A binder for this site has to fit a chemically mixed surface, where greasy side chains lie among charged and polar ones on helices and a stretch of strand. Covering the greasy parts is favorable, but any polar group stripped of water needs a new partner. The target is a CRM domain-containing protein from Methanosarcinaceae, possibly a single domain of it, and the binder is a 122-residue nanobody.

Target sequence: MDKVKLYTLKKESVNLTPLLSVGKNGMADSVIEELKKQLKVKKLVKVRIHKNSGESDDMKQAATELAEKCNAQVVDVRGRTVTLYKQ

Starting nanobody: EVQLVESGGGLVQPGRSLTLSCAASGFTSRYYPMGWYRQAPGKQRELVALIPVGGINYADSVKGRFTISRDNAKNSIYLQMNSLRPEDTALYYCAKGKEFGVFDYDEEDYYWGQGTQVTVSS

Backbone model:
Amino acid sequence: MDKVKLYTLKKESVNLTPLLSVGKNGMADSVIEELKKQLKVKKLVKVRIHKNSGESDDMKQAATELAEKCNAQVVDVRGRTVTLYKQ
Amino acid sequence: EVQLVESGGGLVQPGRSLTLSCAASGFTSRYYPMGWYRQAPGKQRELVALIPVGGINYADSVKGRFTISRDNAKNSIYLQMNSLRPEDTALYYCAKGKEFGVFDYDEEDYYWGQGTQVTVSS
Repeated sequence: MDKVKLYTLKKESVNLTPLLSVGKNGMADSVIEELKKQLKVKKLVKVRIHKNSGESDDMKQAATELAEKCNAQVVDVRGRTVTLYKQ
Repeated sequence: EVQLVESGGGLVQPGRSLTLSCAASGFTSRYYPMGWYRQAPGKQRELVALIPVGGINYADSVKGRFTISRDNAKNSIYLQMNSLRPEDTALYYCAKGKEFGVFDYDEEDYYWGQGTQVTVSS
């Protein structure tokens, strides 16, 4: 992904409403398949990651795992939201 | 302590291939965007390839000749360089983004390795 494309995607991300919410146990196959479907159609999708326990690293793990399972890339992380992109 | 150790550089003939490796320590590379930059004598450092958090096996656009990859088990990234040309001669640096998951193209926001020299000549 080139620099201009990434910058454009990050700017678009600011105005997105979270399409889905994912909790600690919300990465079930059905949730992943729905997110993949939305990424195929919309390309750029914002997802809210619910706080599991207050552990400082659960956002890192959750966002990375979600991106890997969806074969999508992380474009932006802000607070409890992750914006994913699939070309 | 964040450390990035590049290896795999050397002197090769035009048309040959090299694989560069960057071994990371002091952080989990899976969580950070990483990349390769290069600097030829008398030129500014330039981007070669970036690999984001998420995604797998994607090609970089250095004329379709170079491919970046990540091995999370080895905490490493690689640059496969094919069909090398004299113009590819440079010091190649591994780079790590400073923030979890966030791409930033500003070089001030990266940690850098010491570099590995690639020289392409007859």

Nothing here is measured in a laboratory: the structures and the effect of every change are computed. Each mutant is made from the incumbent, the best design so far, and compared with it. Numbering is sequential along each chain and follows no antibody scheme. All changes are in the binder, whose binding loops are CDR1, CDR2 and CDR3.

## Mutant 1

Binder P52 rests against target Q73, while V53 touches target T64 and V74 and makes a backbone-to-backbone hydrogen bond with the latter. Binder V102 grazes target K10 and V77, and binder P33 has no lasting contact. How do P33A, P52A, V53T and V102L together affect binding?

Prediction: They erode it severely. No reliable bound arrangement emerges, so contacts cannot show which change is responsible. The starting design remains the incumbent.

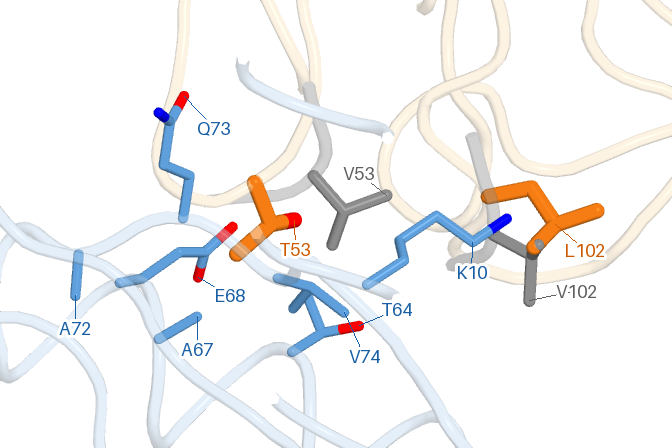
V53T and V102L are overlaid on the earlier pose near target K10, T64 and V74, with old side chains gray, new ones orange and target residues blue. Throughout, dashed lines are the polar contacts of just the one model drawn; a bond that most other predictions lack is treated as absent in the text.

## Mutant 2

Binder F100 lies against target M59, K60, A63 and V77, and binder G54 skims target A67, E68, A72 and Q73. Binder D104 and D106 have no steady partners. Is binding preserved, improved or reduced following G54L, F100Y, D104G and D106S?

Prediction: Greatly reduced, and the incumbent stays. The mutant cannot be placed on the target with confidence. Burying a hydroxyl at binder position 100 could be costly, but any of the other changes may contribute.

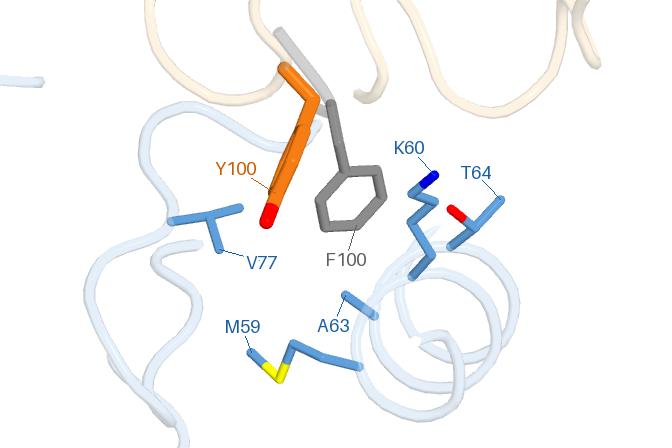
F100Y is overlaid on the earlier pose among target M59, K60, A63 and V77.

## Mutant 3

Binder P52 and V53 sit along the target strand, at its Q73 and V74 respectively. Do P52Q and V53H weaken or strengthen the nanobody's grip?

Prediction: They weaken it sharply, leaving no dependable pose, and the pair is dropped. Proline restricts the backbone, so its loss may loosen CDR2, although this mutant does not separate the two changes.

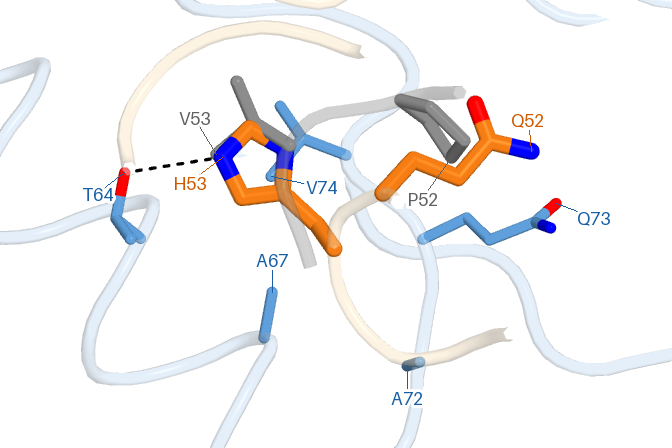
P52Q and V53H are shown beside target T64, Q73 and V74.

## Mutant 4

Binder V53 touches target T64 and V74. In CDR3, G101 brushes target V74, V102 brushes target K10 and V77, and F103 leans on target L6 while its backbone hydrogen-bonds to target K10. Would a mutant with V53H, G101F, V102L and F103R bind less well than the incumbent?

Prediction: No, it is expected to bind better, and it becomes the incumbent. In a shifted pose, F101 covers target V74, D76 and V77. L102 takes over the packing on target L6 and the bond to target K10, both of which R103 only grazes. H53 keeps the valine's contacts and adds target A67. Binder D106 gains a salt bridge to target K3, while binder Y105 leaves target L6. An aromatic ring covering the strand's valines is a plausible source of the gain, but no change is isolated.

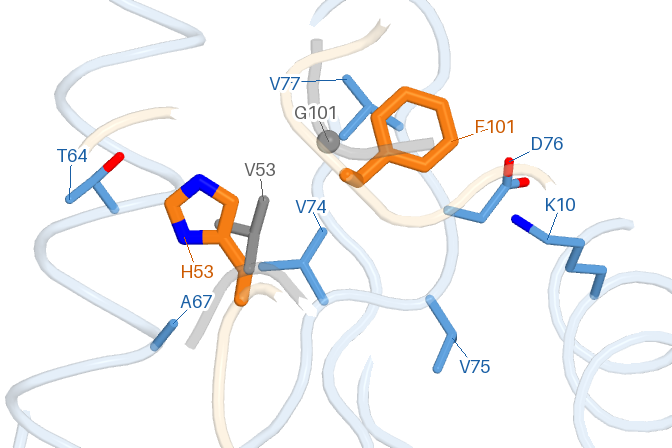
V53H and G101F are shown with target T64, A67, V74, D76 and V77.

## Mutant 5

Binder F101 covers target V74, D76 and V77, and binder L102 engages target L6 and K10. What do F101L and L102V do to binding?

Prediction: They erode it badly, and neither is kept. No trustworthy pose is found. Both side chains shrink, so they may no longer fill the space between the target's strand and helix.

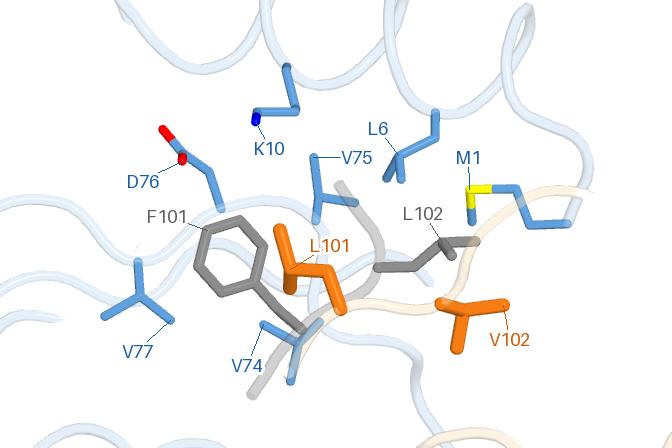
F101L and L102V appear beside target L6, K10, V74, D76 and V77.

## Mutant 6

Binder R103 only brushes target L6 and K10, as binder D104 does target K3 and L6. After R103Y and D104N, is binding preserved, improved or reduced?

Prediction: Reduced by a wide margin, with no convincing placement on the target. The incumbent stands. The faint original contacts do not explain so large a loss.

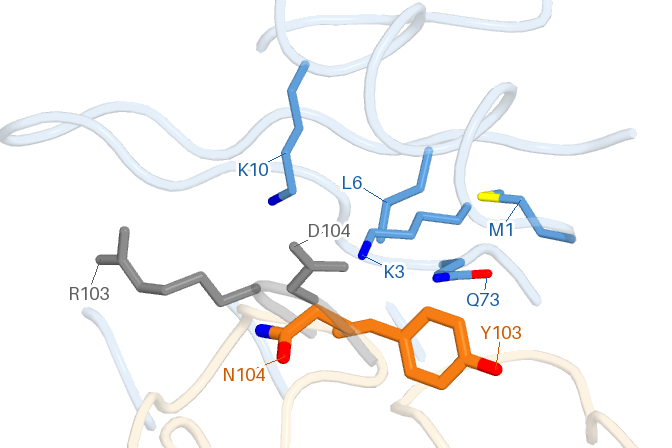
R103Y and D104N are overlaid on the earlier pose near target K3, L6 and K10.

## Mutant 7

Binder P52 meets target Q73, and H53 meets target T64, A67 and V74. In CDR3, F101 covers the target strand and D104 skims target K3 and L6. Do P52A, H53T, F101G and D104S strengthen or weaken the grip?

Prediction: They weaken it greatly, and the set is discarded. The bound arrangement becomes uncertain. Losing the phenyl ring or the rigid proline is a reasonable suspect, though the effects cannot be separated here.

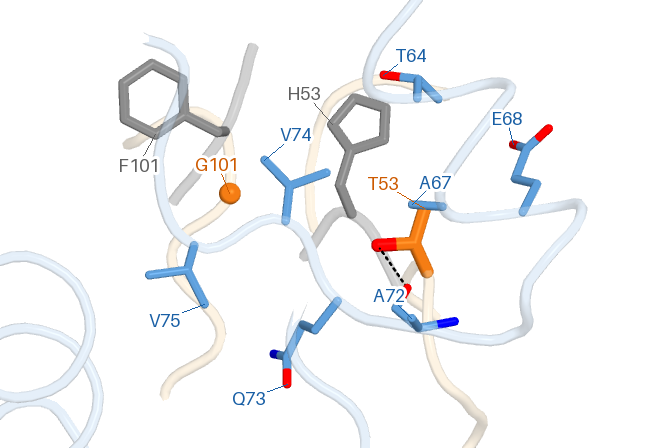
H53T and F101G are shown with target T64, A67, Q73 and V74.

## Mutant 8

Binder Y32 rests on target K60, and binder F101 on target V74, D76 and V77. Would the mutant carrying Y32W and F101Y bind less well than the incumbent?

Prediction: Yes, far less well, so the incumbent stays. No reliable pose results, even though both positions remain aromatic. The added hydroxyl or the bulkier tryptophan may fit poorly.

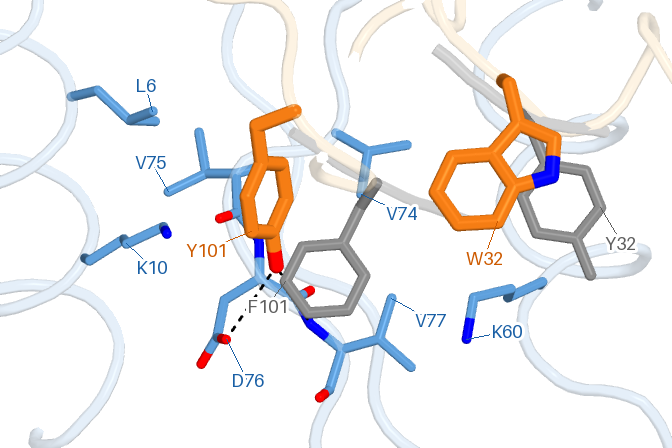
Y32W and F101Y appear with target K60, V74, D76 and V77.

## Mutant 9

Binder D104 makes only glancing contact with target K3 and L6. How does D104S alone alter binding?

Prediction: It boosts binding, and this mutant becomes the incumbent. S104 merely grazes target L6, so contacts do not account for the gain. A small, neutral side chain may suit the loop's shape. The result also suggests that the loss in mutant 7 comes from its other changes.

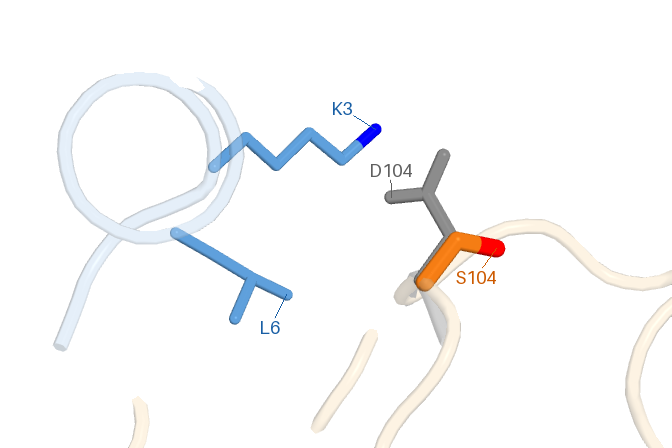
D104S is shown beside target K3 and L6.

## Mutant 10

In the current incumbent's model, binder H53 packs against target T64 and A67, while binder Y110 has no steady contact. Is binding preserved, improved or reduced following H53T and Y110F?

Prediction: Greatly improved, and both changes are carried forward. T53 lies against target V74 and makes the backbone-to-backbone hydrogen bond seen in earlier designs. F110 still has no steady partner. Threonine favors extended backbones and may help CDR2 pair with the strand, although an indirect contribution from Y110F remains possible.

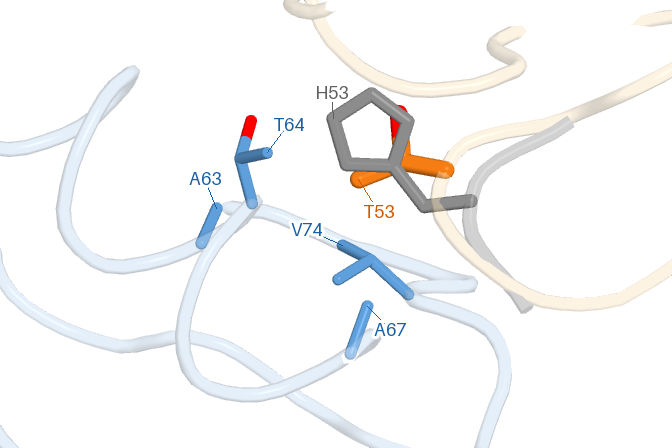
H53T is shown with target A63, T64, A67 and V74.

## Mutant 11

Binder Y31 touches target K60, Q61 and T64, Y32 touches target K60, and F101 covers the target strand. Binder Y105 rests on target K3 and L6 and hydrogen-bonds to the backbone of target M1. Do Y31W, Y32T, F101L and Y105I weaken or strengthen the grip?

Prediction: They weaken it drastically, and none is retained. The mutant has no credible pose. Several aromatic contacts are altered at once, probably disrupting packing, but the blame cannot be assigned to one.

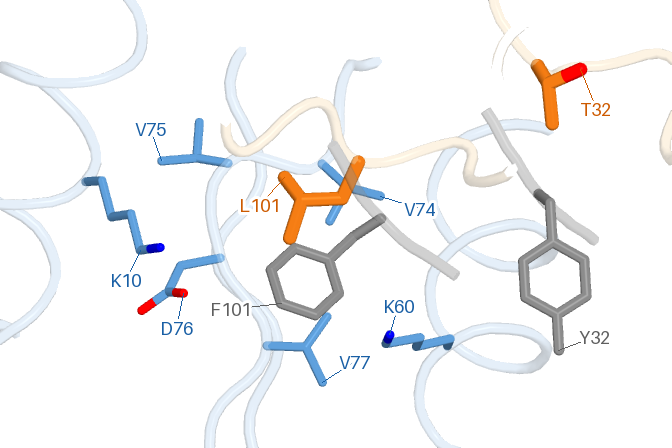
F101L and Y32T appear beside target K60, V74, D76 and V77.

## Mutant 12

Binder P52 sits against target Q73. Would the P52F mutant bind less well than the incumbent?

Prediction: Yes, much less well, so proline stays. F52 still touches target Q73, but binder T53 loses both its packing and its backbone bond with target V74, meeting target A67 and E68 instead. Binder R30 also loses contact with target T64. The large ring, or the loss of proline's rigidity, seems to pull CDR2 out of line with the strand.

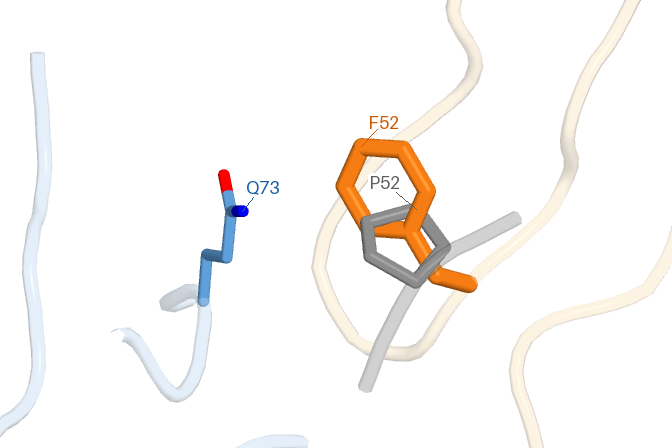
P52F is shown next to target Q73.

## Mutant 13

Binder T53 contacts target V74 through packing and a backbone hydrogen bond. What does T53V do to binding?

Prediction: It erodes binding, and threonine is kept. V53 retains both interactions and even adds target T64, so the contacts do not explain the loss. Valine has nearly the same shape, with a methyl in place of the hydroxyl, which suggests that the polar group is useful here.

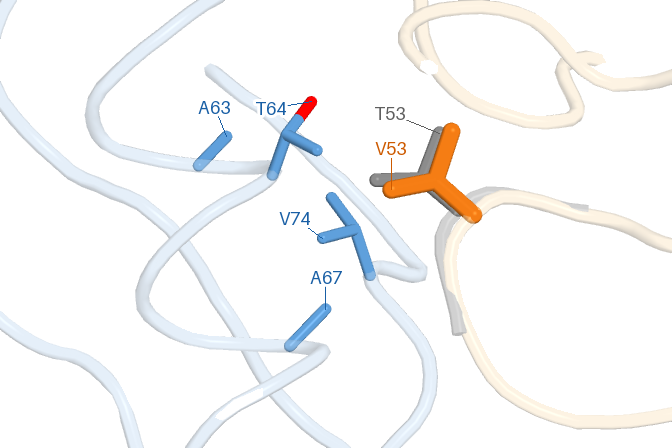
T53V appears with target A63, T64, A67 and V74.

## Mutant 14

Binder Y32 leans on target K60, and binder F101 lies across target V74, D76 and V77. Do Y32Q and F101R strengthen or weaken the grip?

Prediction: They weaken it severely, leaving the pose unresolved and the incumbent in place. Arginine could in principle pair with target D76, but it may be a poor cover for the neighboring valines. Losing the ring at binder position 32 may also matter.

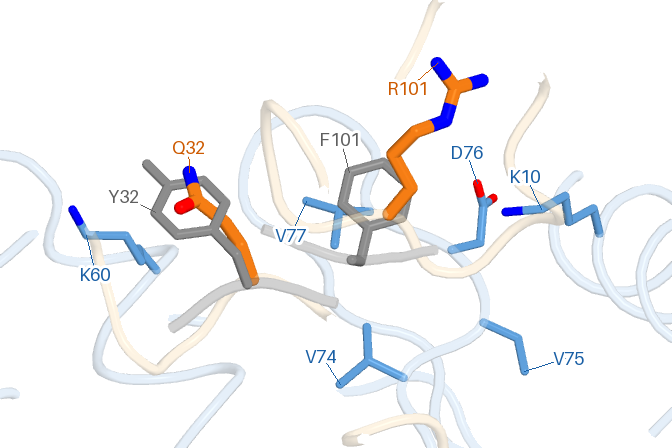
F101R and Y32Q are overlaid on the earlier pose near target K60, V74, D76 and V77.

## Mutant 15

Binder Y31 lies against target K60, Q61 and T64. Is binding preserved, improved or reduced following Y31F?

Prediction: Essentially preserved, and without a clear gain the incumbent stays. F31 touches the same target residues, suggesting that the ring does the work and the hydroxyl adds little.

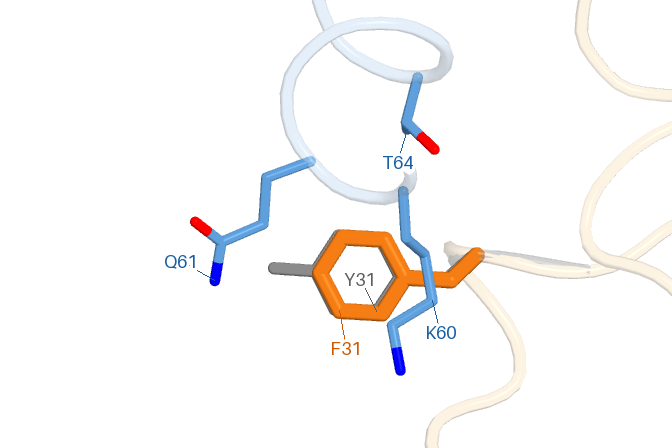
Y31F is shown beside target K60, Q61 and T64.

## Mutant 16

Binder R30 touches target T64 and forms a salt bridge with target E68, while binder Y31 rests on the same helix. In CDR3, L102 engages target L6 and K10, and Y105 engages target M1, K3 and L6. Would a mutant with R30K, Y31F, L102V and Y105F bind less well than the incumbent?

Prediction: Yes, far less well, and it is set aside. K30 lacks the salt bridge and only grazes target T64. F105 packs against target D2, K3 and L6 but, having no hydroxyl, loses the bond to target M1. F31 and V102 keep their predecessors' contacts. The lost polar links are the likeliest cause, though neither is tested alone.

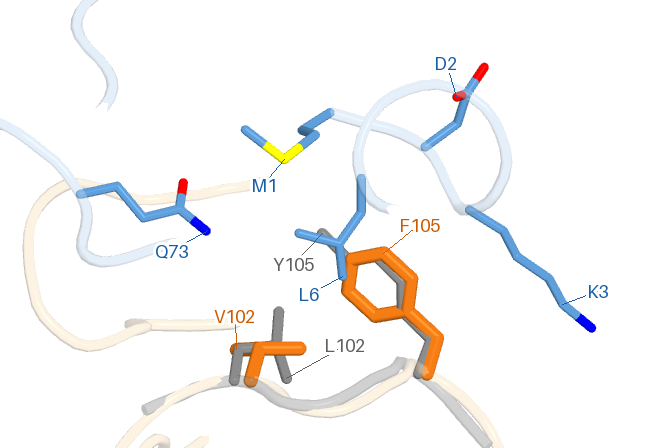
Y105F and L102V appear with target M1, D2, K3 and L6.

## The resulting design

The best design overall is mutant 10, which is predicted to bind far better than the start. It carries V53T, G101F, V102L, F103R, D104S and Y110F, and its modelled interface is a confident one.

Final nanobody: EVQLVESGGGLVQPGRSLTLSCAASGFTSRYYPMGWYRQAPGKQRELVALIPTGGINYADSVKGRFTISRDNAKNSIYLQMNSLRPEDTALYYCAKGKEFFLRSYDEEDFYWGQGTQVTVSS

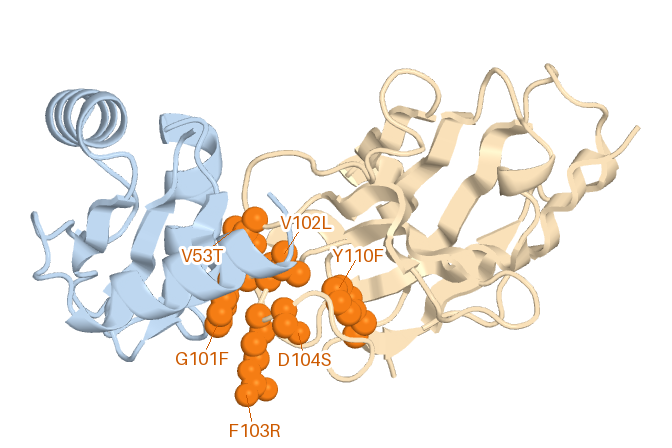
The whole final complex shows the target in pale blue and the binder in pale orange, with side chains that differ from the start as orange spheres.

Along the target strand, the predictions favor proline at binder position 52 and threonine at 53, whose backbone pairs with target V74. Single changes support both choices, as they do serine over aspartate at binder position 104.

In CDR3, they favor hydrophobic side chains: F100 against target M59, K60, A63 and V77, F101 across target V74, D76 and V77, and L102 against target L6. In CDR1, aromatic rings at 31 and 32 rest on target K60, with tyrosine or phenylalanine serving about equally at 31. Polar links complete the modelled interface, from binder R30 to target E68 and from binder N57 and Y105 to the backbone of target M1. Apart from the exchange at 31, these preferences rest on contacts and combined changes, so they are less certain.

The predictions argue against a bulky ring at binder position 52 and, more tentatively, against replacing either CDR3 phenylalanine at 100 and 101 or giving up the polar links at 30 and 105.